Client: The target is regulatory protein zeste from Romanomermis culicivorax, possibly just one domain of it.

Its sequence is: MSNFTTVEIYFLLECVEQKASSIENKRTDSVYAGAKKKTWKDIAEMFSSNPNCRARTEKQLEEKWKNL

The starting design, a 94-residue minibinder, is: MTLLEFIKSIAKSIKKITPSIFRLMAALFRVASEEIESAESPPSEEEKAAFKELLDLGERRAGEFSRRYDSPAIRQLKKAVREFRKAVEAALAQ

In silico complex, binder last:
């Protein structure tokens, strides 16, 4: 997995802040699973749109968040 | 981004983060600890001041939240701030 730069780490954390209710939801039913999946797709699009960040998959971004 | 700029950015974020995302605060302190510990040079006097300011802020916010909330996320935040104190103390001793 490619290394995240400090800029990318900070941007990921800002994205998570913006989406916090969807990411930190403890419910596990299929409705909330779909919302969580959509949230990580949105964050991947934000990364692709930021010139200071490399494009990352939603899986890579979620895994980085979980390991922080 | 320099270490100084990064630490100042984290302090700004900690000042504005609401209680609903304590795990995010914990992550910010863990990343700050890693960056301080991985620095190749002793910290400048300006960097030392920024580390102390962020540590003081983190300890005050963790204390404030602990009086109002008790959750796994708050426990993670408290642990992250304790580890951050250790990183700062080691950096200051250089």

What is the site like?

Consultant: It is mostly helical, with the target's nonpolar and aromatic I9, Y10, L13, V16 and W65 lying near its acidic E14, E17 and E24. All structures and binding changes here are computed predictions, unconfirmed by measurement. Each trial is built on and compared with the best design so far, called the template.

Client: The first trial is R23S, in the binder's second helix. What happens?

Consultant: The modelled interaction gets weaker. R23 lies against target W65 and hydrogen-bonds to the backbone of W65 and K66. Serine is probably too short for either job, though the variant has no reliable placement to confirm that.

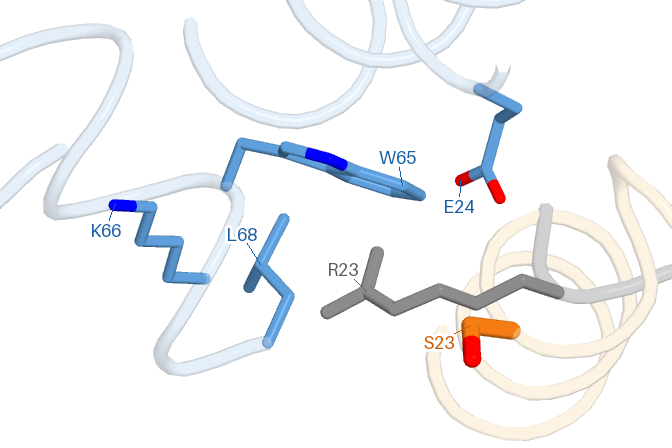
R23S near target W65 and K66, with the old side chain gray, the new one orange and target residues blue. The close-ups each come from a single predicted structure, whose polar contacts are dashed; the text counts only contacts that most of the models share.

Client: What about L28T in the second helix, with E47L in the third?

Consultant: The pair is predicted to be highly advantageous and becomes the template. L28 rests on target L13, which threonine only grazes, while position 47 has no lasting contact before or after. Elsewhere, binder E35 gains a hydrogen bond to target T6 and packing against Y10. The helix may settle differently, but neither replacement can be credited alone.

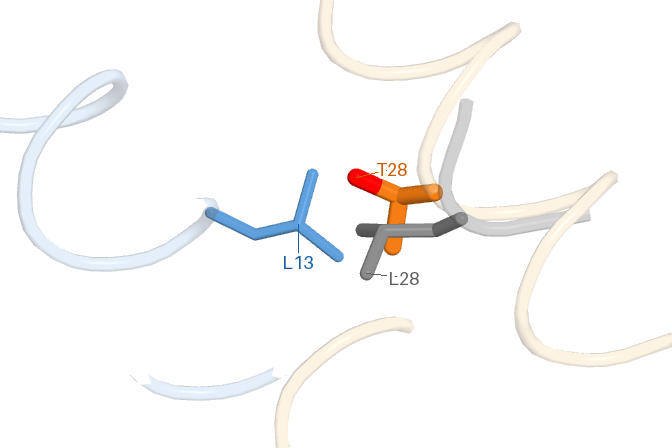
L28T beside target L13.

Client: How does F6L, in the first helix, fare with E35Q, in the second?

Consultant: That design is less likely to bind, by the model. F6 touches target Y10 and L13, whereas leucine reaches only Y10. Q35 also keeps Y10 but loses the hydrogen bond and packing with target T6. Either loss could matter.

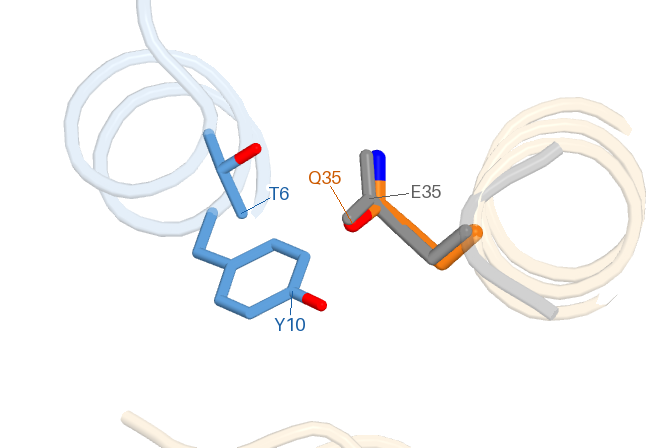
E35Q beside target T6 and Y10.

Client: And F6L with A27S, in the second helix?

Consultant: The modelled interaction gets much weaker, and no dependable pose emerges. A27 nestles against target W65 and L68, where a hydroxyl may be costly to bury. Since this fares worse than the previous F6L pairing, serine plausibly adds harm, though it is not tried alone.

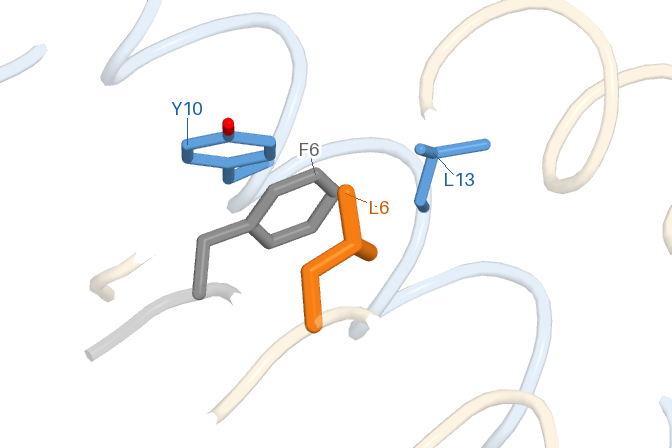
F6L beside target Y10 and L13.

Client: What does F6I do by itself?

Consultant: It is predicted to be very damaging. The binder can no longer be placed with confidence, so its new contacts are unknown. Isoleucine is still hydrophobic, which suggests that shape matters: a flat aromatic ring may span target Y10 and L13 better than a shorter, branched chain.

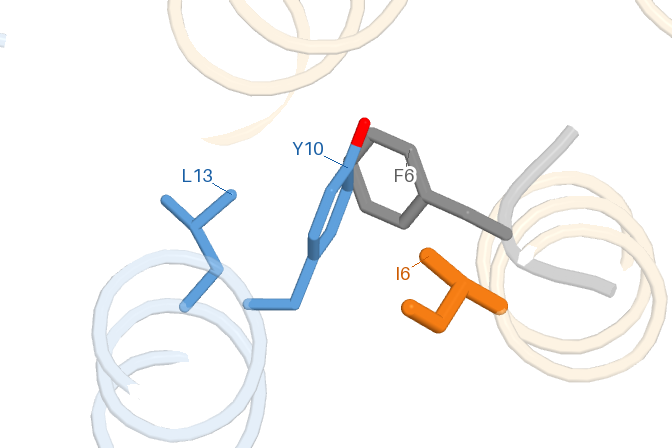
F6I beside target Y10 and L13.

Client: Next come R23L and R30D, both in the second helix.

Consultant: By the model, this variant is far less likely to bind, and its position is uncertain. Both arginines hydrogen-bond to target backbone, R23 at W65 and K66, and R30 at L68. Neither new side chain can donate such bonds, and the shift toward negative charge probably suits this acidic site poorly.

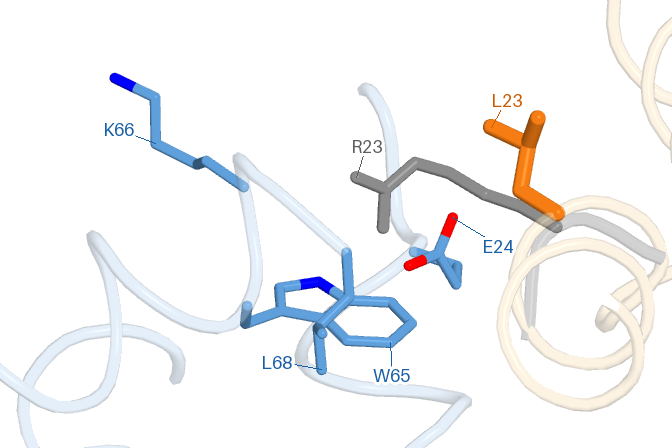
R23L, laid onto the template's pose, near target W65 and K66.

Client: And R23N alone?

Consultant: The modelled interaction becomes far weaker, with no trustworthy pose. Asparagine can donate hydrogen bonds, but like serine it is short and neutral. Polarity alone seems a poor substitute for arginine's charge and its reach along target W65.

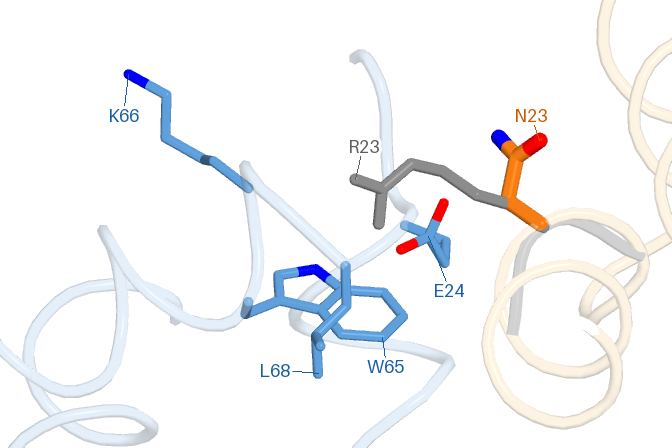
R23N, laid onto the template's pose, near target W65 and K66.

Client: What if F6I comes with V31M, in the second helix?

Consultant: The combination is predicted to be severely damaging. V31 fits among target I9, Y10 and L13, and the variant has no clear placement to compare with that. Methionine might crowd the spot, but F6I is already very harmful alone, so this says little about V31M except that it offers no rescue.

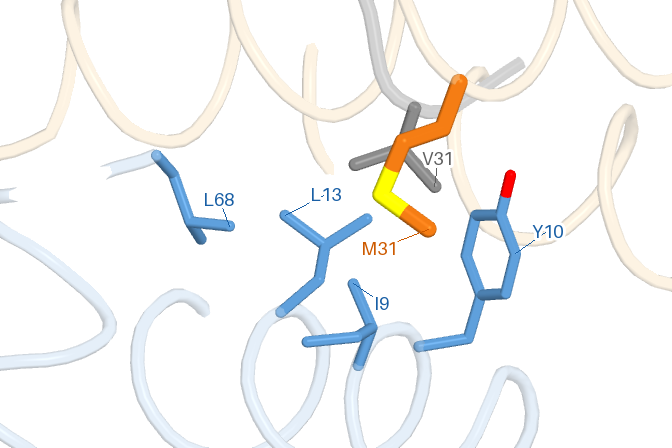
V31M among target I9, Y10, L13 and L68.

Client: How about L24N and E35Y, along the second helix?

Consultant: Binding is much less likely, by the model, and no firm pose is found. L24 lies against target V16, E17 and W65, so asparagine would bring an amide into partly greasy surroundings. A bulky tyrosine may also disrupt the hydrogen bond from E35 to target T6. Their effects cannot be separated.

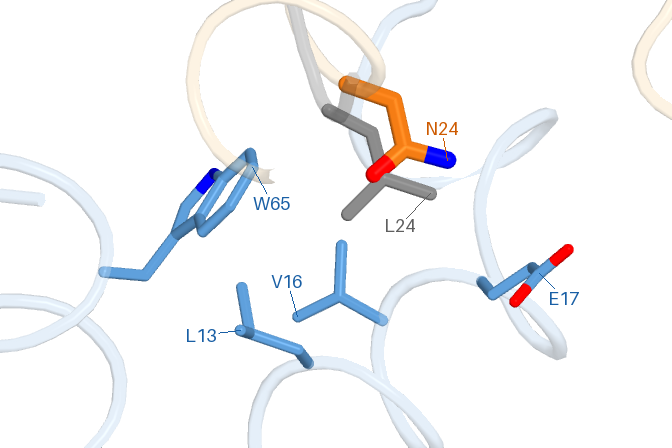
L24N, laid onto the template's pose, near target V16, E17 and W65.

Client: Then T28K, with F51M in the third helix?

Consultant: The modelled interaction gets stronger, and both replacements enter the template. Where threonine only brushes target L13, lysine packs against it and forms a salt bridge with target E17. A long hydrocarbon stem with a charged tip suits such a border between nonpolar and acidic surface. Position 51 makes no steady contact either way, so lysine is the likelier cause, though it is not isolated.

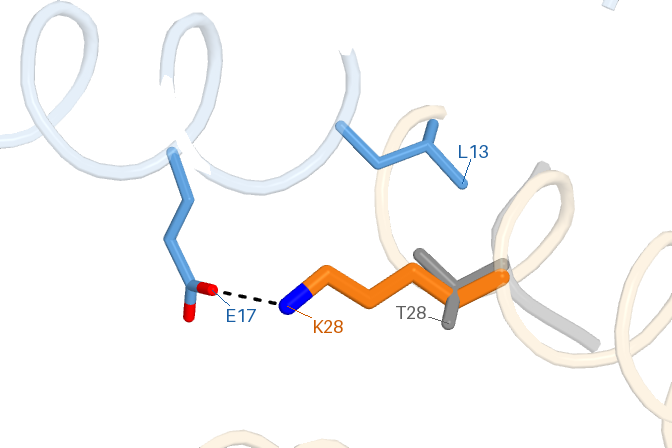
T28K beside target L13 and E17.

Client: What does K16R do, in the first helix?

Consultant: It is predicted to be tolerated, with essentially no change. Neither side chain engages the target consistently, and the positive charge is preserved. The template keeps K16.

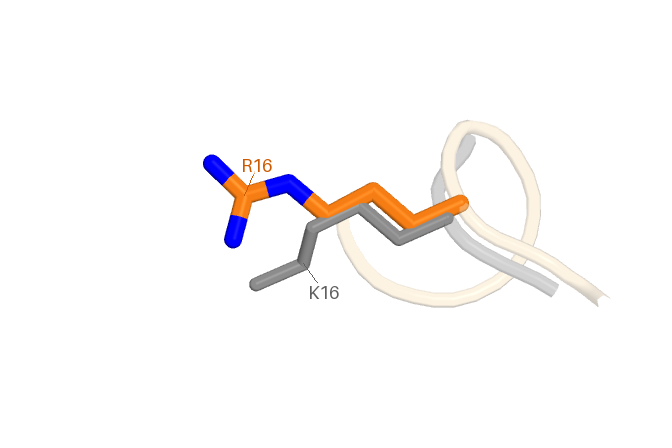
K16R, with no target residue close enough to be drawn.

Client: And L24A?

Consultant: This design is more likely to bind, by the model, and becomes the template. Alanine keeps leucine's contact with target E17 but gives up V16 and W65. Binder F6 also loses target L13, and binder R23 loses its backbone hydrogen bonds. In exchange, binder S9 hydrogen-bonds to target E14, binder I21 meets target E17, and R23 lies against target E24. The smaller side chain may let the binder settle toward the acidic residues.

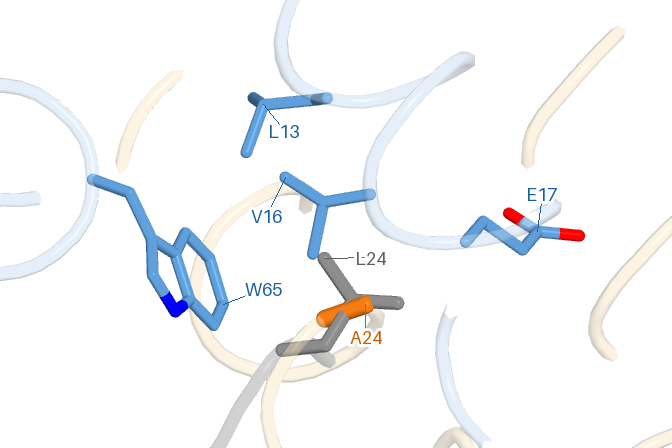
L24A near target V16, E17 and W65.

Client: What follows from R23E together with A24R?

Consultant: The modelled interaction gets much weaker. The template's R23 forms a salt bridge with target E24, whereas glutamate probably repels it and hardly reaches target W65. Binder R24 makes a salt bridge with target E17 and packs broadly, yet binder S9 and S13 lose their hydrogen bonds to target E14 and E17. Other gains, including a hydrogen bond from binder S20 to target E24, apparently do not compensate.

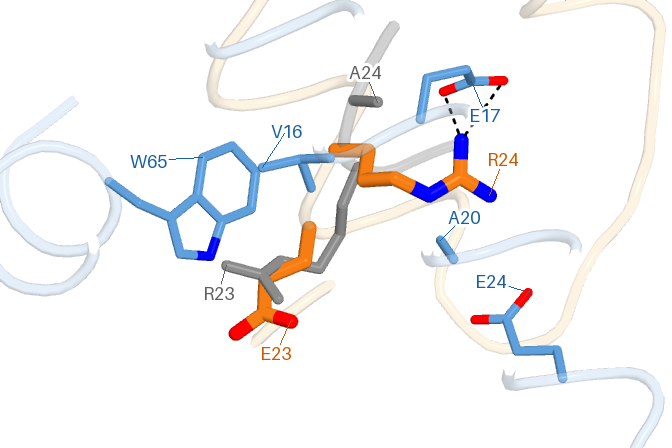
A24R and R23E near target V16, E17, A20, E24 and W65.

Client: And histidine at both positions in R23H with K28H?

Consultant: That is predicted to be strongly damaging. H23 still lies against target E24 and W65, but a hydrogen bond takes the place of the salt bridge. H28 keeps only target L13, losing the salt bridges that K28 now makes with E14 and E17. Binder S9 loses its hydrogen bond too. Histidine is shorter and mostly neutral, so lost charge pairing is a likely explanation.

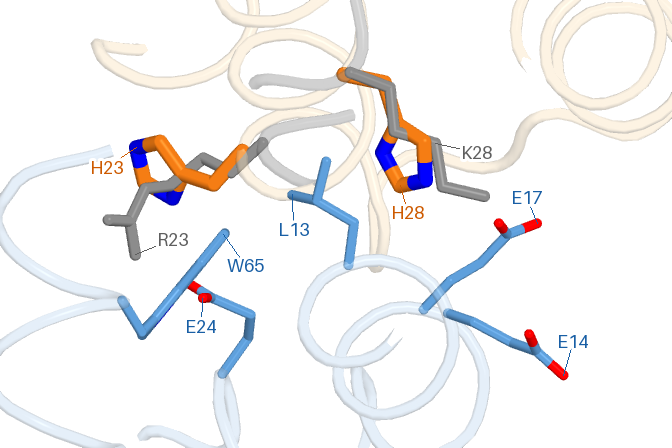
K28H and R23H near target L13, E14, E17, E24 and W65.

Client: What about I21V, in the loop before the second helix, with A24D?

Consultant: The model makes binding far less likely. I21 rests on target E17 and A20, and binder A24 on E17, but both new residues merely skim the surface. Binder R23 loses its salt bridge and S9 its hydrogen bond, although E35 regains its bond to target T6. Aspartate near target E17 may be repelled, and the shorter valine could contribute as well.

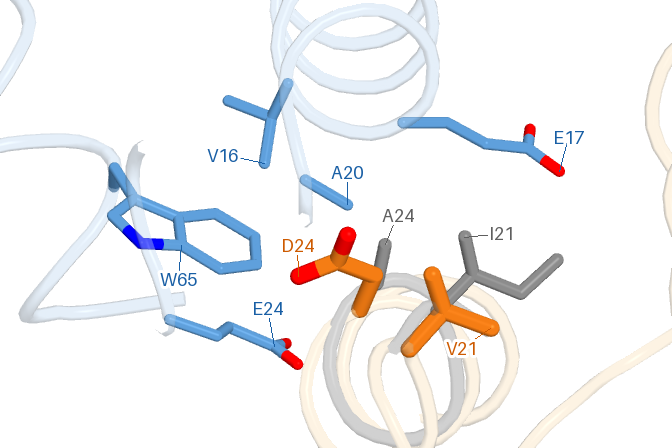
A24D and I21V near target V16, E17, A20, E24 and W65.

Client: How does I21R fare?

Consultant: The modelled interaction stays about the same, so the template keeps I21. Arginine still lies against target E17 and adds a hydrogen bond to its backbone, while binder S20 takes over the contact with target A20. Binder S9 loses its bond to target E14, so gains and losses may cancel.

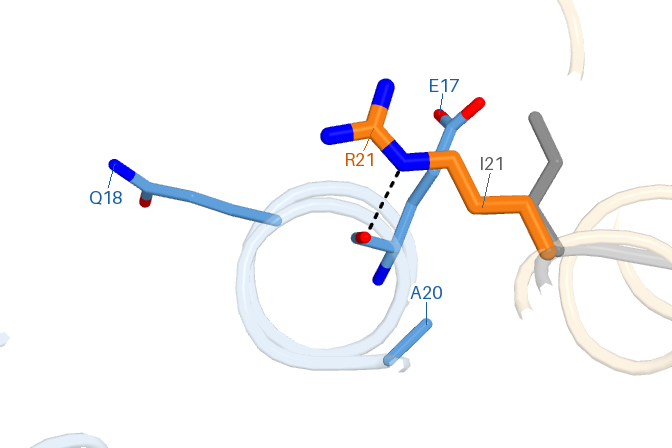
I21R near target E17, Q18 and A20.

Client: Which design is best overall?

Consultant: The one carrying L24A, L28K, E47L and F51M relative to the start. Its modelled interaction is far stronger than the starting design's, and its interface is predicted with confidence.

Its sequence is: MTLLEFIKSIAKSIKKITPSIFRAMAAKFRVASEEIESAESPPSEELKAAMKELLDLGERRAGEFSRRYDSPAIRQLKKAVREFRKAVEAALAQ

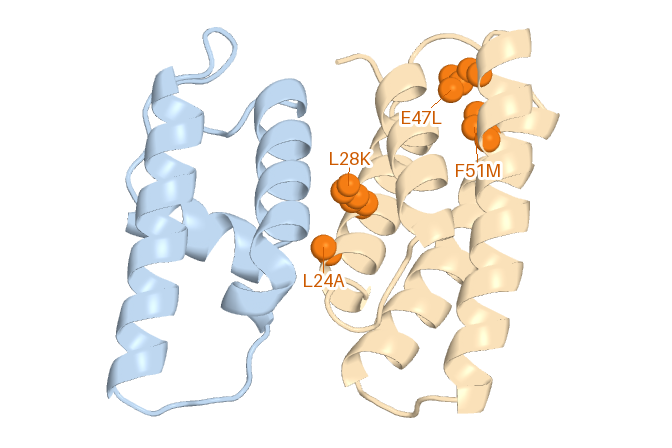
The final complex, with the target pale blue, the binder pale orange and side chains that differ from the start as orange spheres.

Client: So what does this target want from a binder?

Consultant: The predictions favor nonpolar packing bordered by long, positive side chains. On the binder, that means an aromatic F6 against target Y10, V31 against I9, Y10 and L13, and a small A27 against W65 and L68. Binder R23 and K28 combine packing with salt bridges to the target's glutamates, and alanine is preferred to leucine at binder position 24. Binder S9, S13 and R30 add hydrogen bonds, while positions 16 and 21 tolerate arginine.

They disfavor branched aliphatic residues at binder position 6, shorter neutral ones at 23, and new negative charge facing the acidic patch. The evidence for positions 27, 28, 30, 31 and 35 is less certain, because those change only alongside another replacement.